User: An exposed loop phenylalanine marks the site this nanobody covers on its target, an archaeal nucleotidyltransferase domain-containing protein.

Target: MQKLSIALLKKKLPRYPHLSELEIFVMRIKKEDPEFIMLYGSLARGNYTQFSDIDVLCVFNQEFKTPRERFLKAYRCSDGLVQTKTYSLTEFQKNIENGNSFLLKIIAEGFILLSKIPDKKIKKWIELGKINSHIAYFAPY

Starting nanobody: QLQLVESGGGLVQAGGSMRLSCAASRNIELFRLGWHRQAPGKQRELVAKIGLKATTYADSVKGRFTISRDNTKNTVYLQMNSLKVEDTAVYYCAARDNMLGDSYWGQGTQVTVSS

Predicted structure:
């Protein structure tokens, strides 16, 4: 897991013209008191174009009544170029520990923009998730 | 399900202006909207896209084309100024549901720029 500032991201992504949209998003979403914000997708992998969306994972210590409420919690901070994927803290932990392939992939490739979760804690969840994904692979029925 | 219907295409002289409209069958508040075009014998290309406020343009149309949206009318627009012969194409309206990830396309409208 790598933590990066927006300034360092601008240097790592010199051909991407829209990182100011990410800066604005981060300023706005900080007011929502997030637990974890991570850049992932083509920008994090380095295989982007000028037309790529900015993919951001968002985690809040809050439960959500509906999928729409969960989506809007983060997406209201976006002008539309930042695409958000939002979890409650409880669901974030459970999905990682259960070996969710999407989350294990994006945590491996992504850049942490903000985190209140200690790195040791996330690493423990990932180790359990790797074990559980291997158990599911080798468990025929 | 979302239906998209383009209008406003036709024949225009080089240097002229034209406005395309795309009417959506329901609320587009949470959709990203865009215009693509396909010239004869070429691949379909992005022309412009708009999220809630943020816009992105292909380099070939920057400064000449403006995308906008009116959520109260469920409509997205493309204002095309200083038109060139190379802008001749079928223009397609596109929408993506940002919450669900589904994409939708209109049937297209022909724009022909004569010299």
């Amino acid at each position: 897991m790598q933590k990066l500032s927006i300034a360092l991201l601008k240097k790592k992504l010199p051909r991407y013209p829209h990182l100011s949209e990410l800066e604005i998003f981060v300023m706005r979403i900080k007011k929502e008191d997030p637990e974890f914000i991570m850049l992932y997708g083509s920008l994090a992998r380095g295989n982007y174009t000028q037309f790529s969306d900015i993919d951001v994972l968002c985690v809040f210590n809050q439960e959500f009544k509906t999928p729409r409420e969960r989506f809007l919690k983060a997406y209201r901070c976006s002008d539309g170029l930042v695409q958000t994927k939002t979890y409650s803290l409880t669901e974030f932990q459970k999905n990682i520990e259960n070996g969710n392939s999407f989350l294990l992939k994006i945590i491996a490739e992504g850049f942490i923009l903000l985190s209140k979760i200690p790195d040791k804690k996330i690493k423990k969840w990932i180790e359990l998730g790797k074990i559980n994904s291997h158990i599911a692979y080798f468990a025929p029925y | 399900q979302l239906q998209l219907v383009e209008s406003g295409g036709g024949l225009v002289q080089a240097g002229g202006s034209m406005r395309l409209s795309c009417a959506a069958s329901r609320n587009i508040e949470l959709f990203r909207l865009g215009w693509h075009r396909q010239a004869p014998g070429k691949q379909r290309e992005l022309v412009a896209k708009i999220g809630l406020k943020a816009t992105t343009y292909a380099d070939s149309v920057k400064g000449r084309f403006t995308i906008s949206r009116d959520n109260t009318k469920n409509t997205v627009y493309l204002q095309m100024n200083s038109l060139k012969v190379e802008d001749t194409a079928v223009y397609y309206c596109a929408a993506r549901d940002n919450m669900l990830g589904d994409s939708y396309w209109g049937q297209g409208t022909q724009v022909t720029v004569s010299s």

How do the two meet?

Model: That phenylalanine is target F51, and binder L46 and T56 rest against it. Binder K49 hydrogen-bonds to its backbone and, like binder R32 and R96, forms a salt bridge with target D53. CDR2 residues 52 to 54 pair backbone to backbone with target D79, while binder L30, N98 and M99 cover a target helix bearing R68, F71, L72 and Y75.

Numbering is sequential along each chain and follows no antibody scheme. Every structure and binding outcome here is computed, not measured.

User: What effect does L30Y, in CDR1, have on binding?

Model: Unfavourable: predicted binding suffers, so the starting design remains the reference, the best so far. Binder L30 lies against target F71 and L72, and with tyrosine the nanobody has no reliable modelled placement. The larger, more polar ring may fit poorly against that helix.

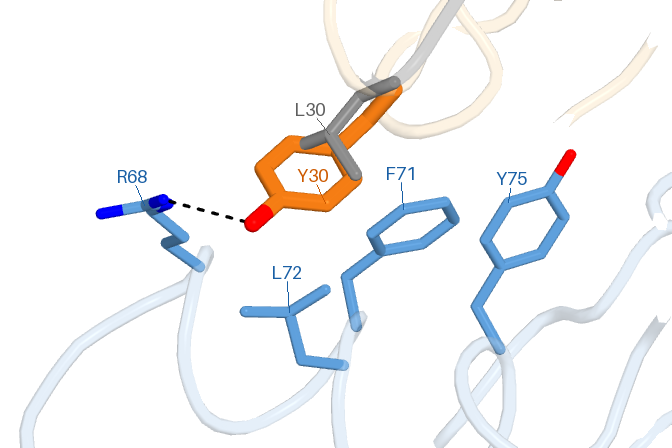
L30Y beside target R68, F71, L72 and Y75, with the old side chain gray, the new one orange and target residues blue. The close-ups each come from a single predicted structure, whose polar contacts are dashed; the text follows the consensus of the predictions, so the two can differ.

User: Does the L52R design, changed in CDR2, bind more tightly than the reference?

Model: Yes, far more tightly by prediction, and it becomes the reference. Arginine keeps leucine's packing and backbone pairing with target D79, adding a salt bridge there and hydrogen bonds to the backbone of target R76 and S78. Binder N98 also gains a hydrogen bond to target Q83. These polar contacts seem to outweigh the nearby positive charge of target R28.

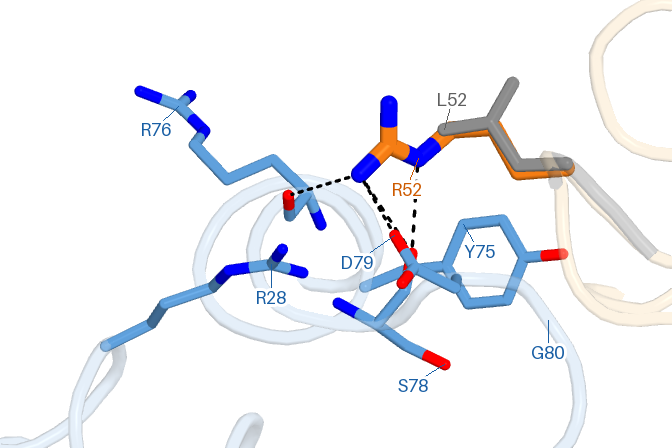
L52R with target R28, R76, S78 and D79.

User: How would you categorise G51I+T56Q, both in CDR2?

Model: As affinity-reducing in the prediction, so neither is kept. Binder I51 presses on target G80, which glycine only brushes, and binder Q56 trades target F51 for packing on L81 and a hydrogen bond to H18. Despite some new contacts nearby, binder K49 loses its salt bridge, and binder R52 its bonds to the backbone of target R76 and D79. Either mutation could be responsible.

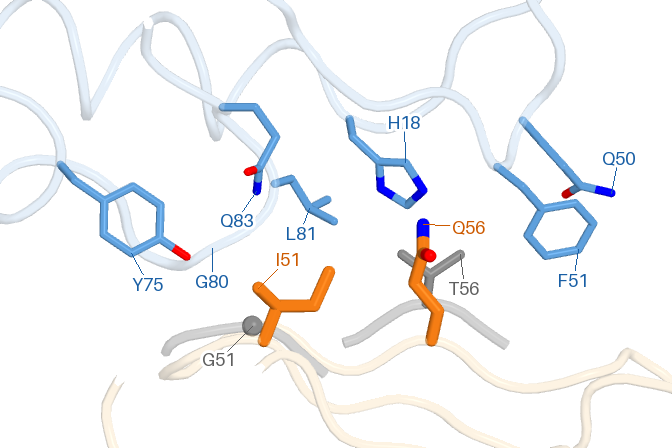
G51I+T56Q with target H18, F51, G80 and L81.

User: What does M99V, in CDR3, do to binding?

Model: Predicted binding suffers badly, and methionine stays. Binder M99 lies across target R68 and F71, whereas the valine design yields no trustworthy arrangement. A short, beta-branched side chain may be unable to reach that surface.

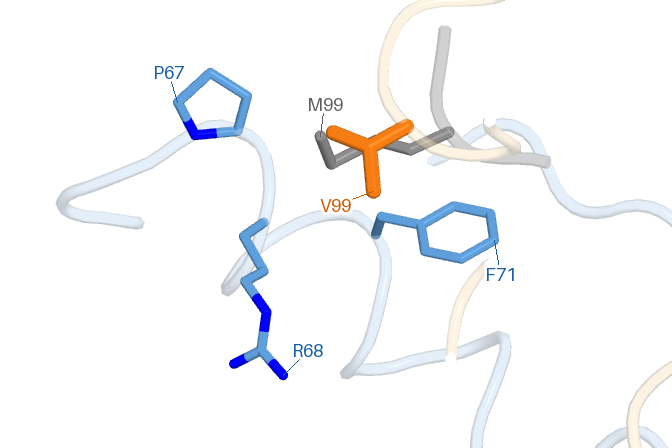
M99V with target P67, R68 and F71.

User: Does G51A alone give tighter binding than the reference?

Model: No, it is predicted to bind less tightly, so glycine remains. Binder G51 just grazes target D79 and G80, and alanine adds packing on G80. That contact doesn't explain the loss, though the close approach to this loop may leave little room for a side chain.

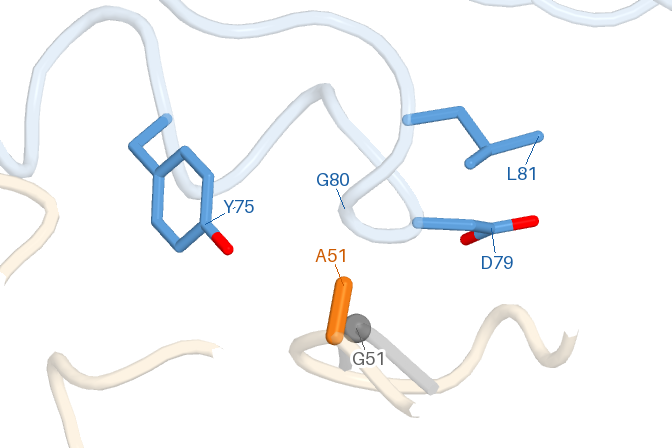
G51A with target D79, G80 and L81.

User: Which category does L30F+K53Q fall into?

Model: Strongly affinity-reducing, as modelled, and both are dropped. In the reference, binder L30 touches target R68 and F71, and binder K53 pairs its backbone with target D79. The mutant cannot be placed with confidence. Trouble with a ring at position 30 would echo L30Y, but K53Q may contribute too.

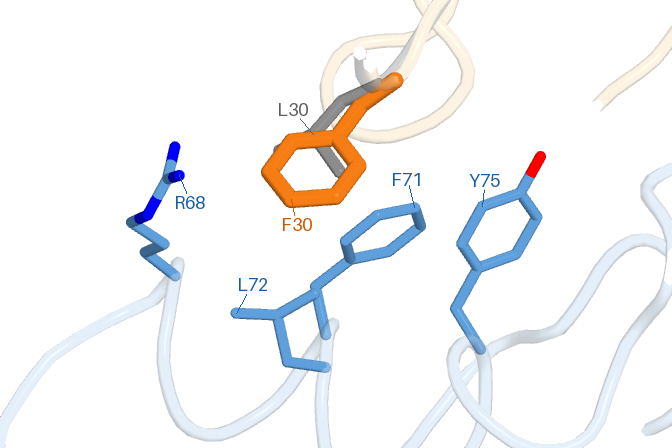
L30F with target R68, F71, L72 and Y75.

User: How would you characterise R32Q, in CDR1?

Model: Favourable: predicted binding improves, and this design, carrying L52R+R32Q, is the new reference. The salt bridge from position 32 to target D53 becomes a hydrogen bond, and binder L30 loses touch with target R68. Those contacts alone don't account for a gain. Perhaps a neutral partner suits D53 because binder K49 already supplies positive charge there.

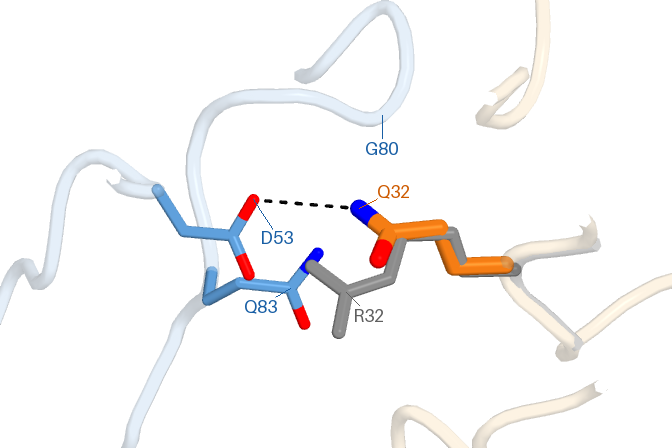
R32Q with target D53, G80 and Q83.

User: Does T56V+M99F bind more tightly than that reference?

Model: Yes, it is expected to, and both mutations carry forward. Binder V56 keeps threonine's contact with target F51 and extends to H18 and L81. Binder F99 covers target R68 and F71 as methionine does, and adds P67. Elsewhere, binder Q32 gains a hydrogen bond to the backbone of target G80, while binder N98 leaves target F71. Both mutations broaden nonpolar packing, but this design cannot apportion the credit.

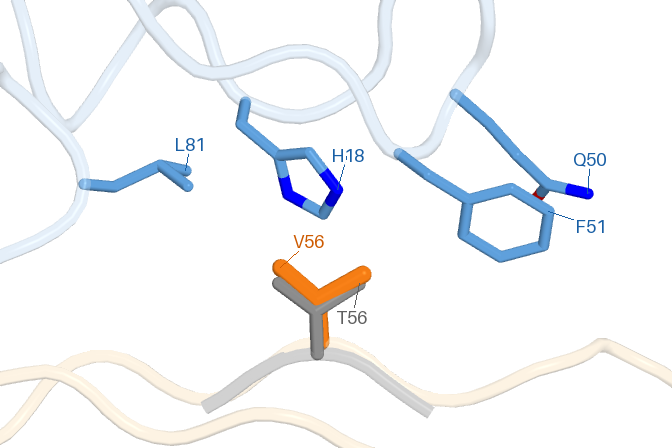
T56V with target H18, F51 and L81.

User: Is Q32R, in this new setting, affinity-enhancing, reducing or neutral?

Model: Affinity-reducing by prediction, so glutamine stays. Arginine restores the salt bridge to target D53 but gives up the bond to the backbone of target G80. Binder L30 also slips off target Y75, and binder A58 off target F51. The smaller, neutral amide appears to fit better in both settings.

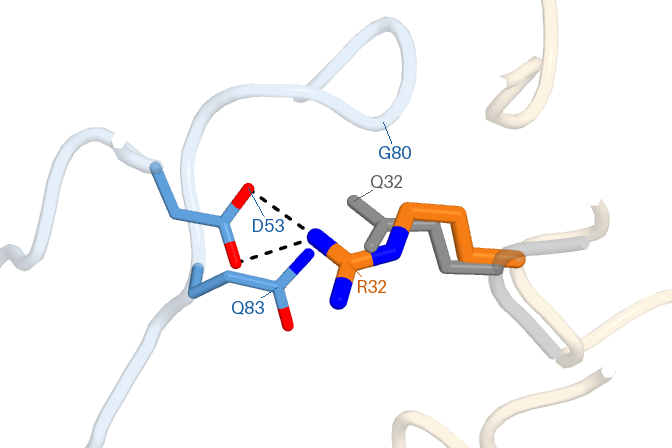
Q32R with target D53, G80 and Q83.

User: What is the effect of V56T?

Model: Very unfavourable: computed binding falls sharply, and valine is retained. Threonine holds target F51 but loses H18 and L81, and binder Q32 loses its bond to target G80. The two side chains are nearly the same shape, with a hydroxyl replacing a methyl, so this patch probably wants a nonpolar group. The result also points to valine as the main source of the gain from T56V+M99F.

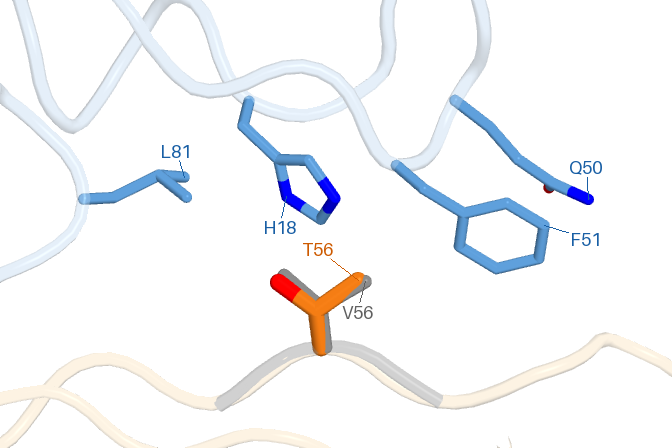
V56T with target H18, F51 and L81.

User: Does A58L, in CDR2, tighten binding?

Model: No, it is predicted to bind about as tightly, and the reference stands. Binder A58 sits against target F51, while leucine hardly reaches the ring. The extra bulk apparently buys no useful packing.

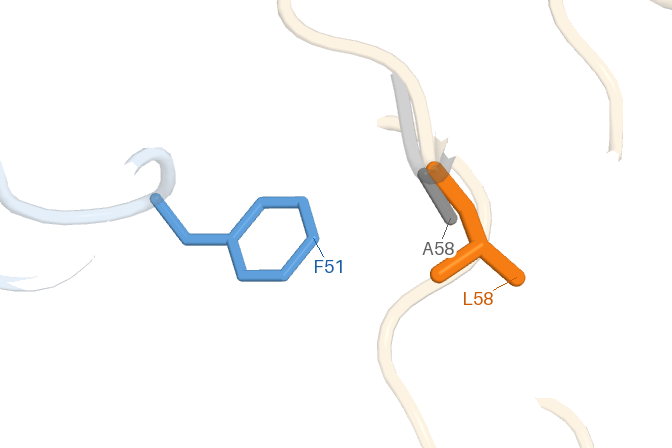
A58L with target F51.

User: How would you classify R52N?

Model: As roughly affinity-neutral in the prediction, so arginine stays. Asparagine keeps the contacts with target D79 and the hydrogen bond to the backbone of target S78, although binder positions 52 and 30 both lose target Y75. This suggests that arginine's advantage over leucine owes more to hydrogen bonding with the loop than to charge.

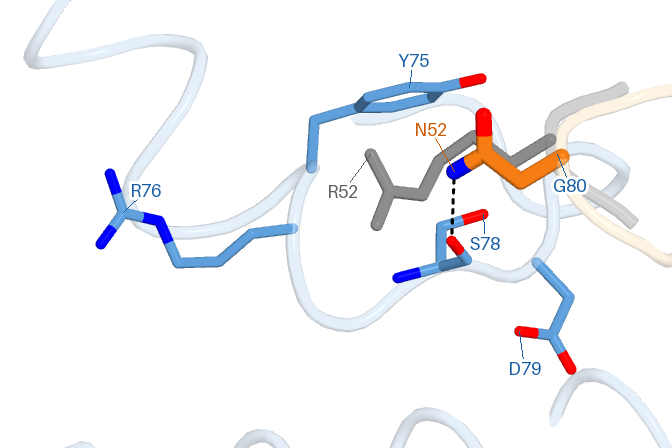
R52N with target Y75, S78 and D79.

User: How does K49V, in CDR2, affect binding?

Model: Modelled binding suffers greatly, and the mutation is discarded. Binder K49 links the backbone of target F51 with the carboxylate of target D53. Valine makes no lasting contact with the target, and binder A58 comes off F51 as well. It presumably lacks both the reach and the charged tip this spot needs.

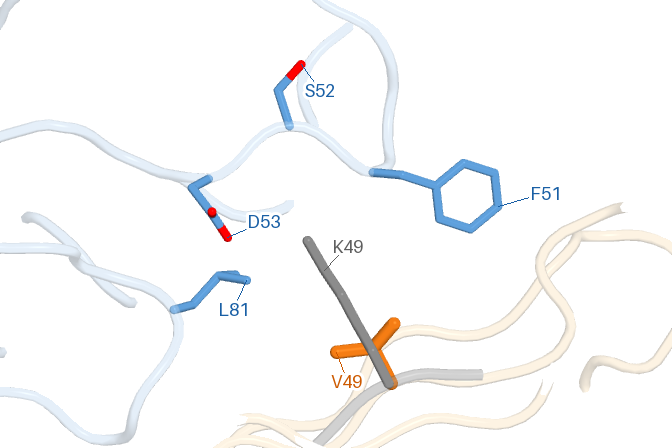
K49V with target F51, S52 and D53.

User: Does the K49D design bind more tightly than the reference?

Model: No, far less tightly by prediction, so lysine remains. Aspartate keeps none of lysine's contacts. Binder Q32 also loses its bonds to target D53 and G80, and binder A58 its packing on target F51. A negative charge near D53 is likely to repel it, which could explain the wider disruption.

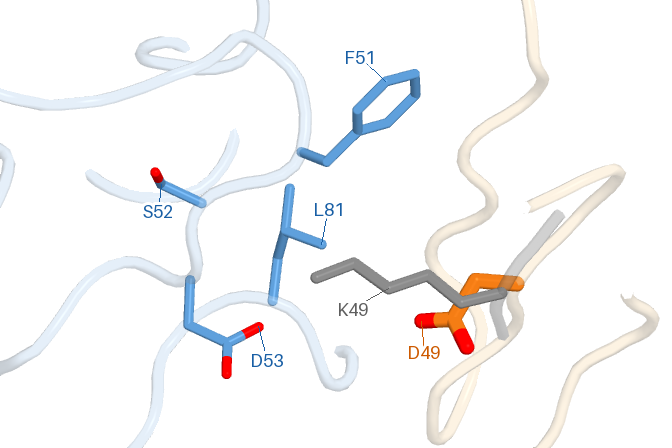
K49D with target F51, S52 and D53.

User: Where does N98D+F99L, in CDR3, belong?

Model: It is about affinity-neutral as computed, and is not carried forward. Binder D98 preserves asparagine's hydrogen bonds to target Y75 and Q83 and adds packing on Q83. Binder L99 keeps target F71 but loses P67 and R68, and binder Q32 loses its bond to target G80. Each mutation may be harmless, or their effects may cancel.

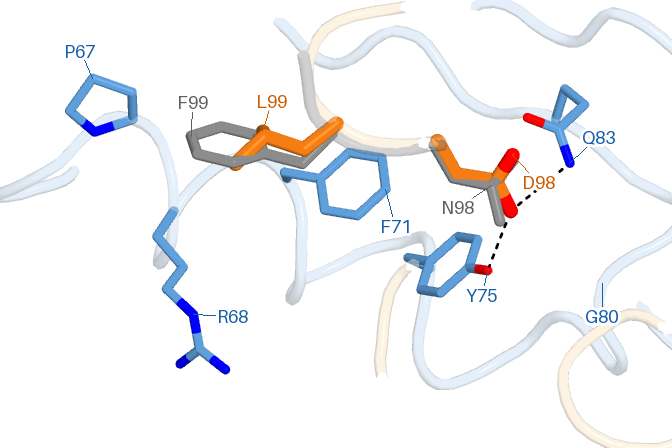
N98D+F99L with target P67, R68, F71, Y75 and Q83.

User: What effect does N98E have?

Model: Neutral: predicted binding is essentially unaltered, and asparagine stays. Glutamate still leans on target Y75 and hydrogen-bonds to target Q83, but loses the hydrogen bond to Y75. That bond looks dispensable, and a negative charge seems tolerated here.

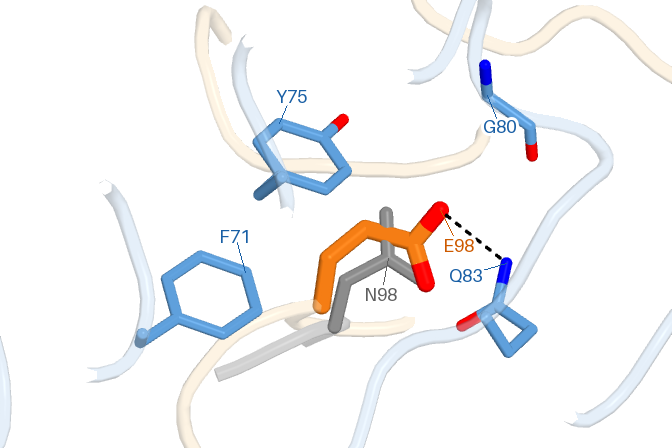
N98E with target Y75 and Q83.

User: Which design ranks best overall?

Model: The one carrying R32Q+L52R+T56V+M99F. It is predicted to bind far better than the starting nanobody, and its interface is modelled with confidence.

Its sequence: QLQLVESGGGLVQAGGSMRLSCAASRNIELFQLGWHRQAPGKQRELVAKIGRKATVYADSVKGRFTISRDNTKNTVYLQMNSLKVEDTAVYYCAARDNFLGDSYWGQGTQVTVSS

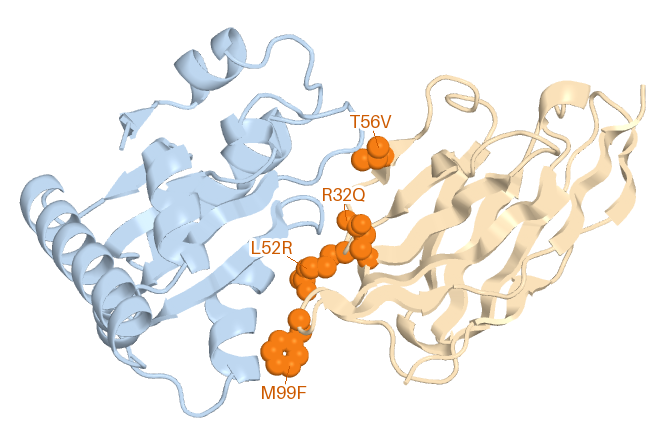
The whole final complex, with the target pale blue, the binder pale orange and the side chains of R32Q+L52R+T56V+M99F as orange spheres.

User: So what does this target want from a binder?

Model: Around target F51 and D53, the predictions favour lysine at binder position 49 for the salt bridge, neutral glutamine at 32, and nonpolar valine at 56 against target H18, F51 and L81. Along the target's D79 loop, they favour backbone pairing from binder residues 52 to 54, glycine at 51, and a hydrogen-bond donor such as arginine or asparagine at 52. On the target helix, they favour leucine at binder 30 and a hydrophobic side chain at 99 long enough to reach target F71, with no separate evidence that phenylalanine beats methionine. Binder positions 58 and 98 look more forgiving.

In the binder, the predictions argue against valine or aspartate at 49, arginine at 32, threonine at 56, added bulk at 51, leucine at 52, valine at 99 and, probably, any aromatic ring at 30.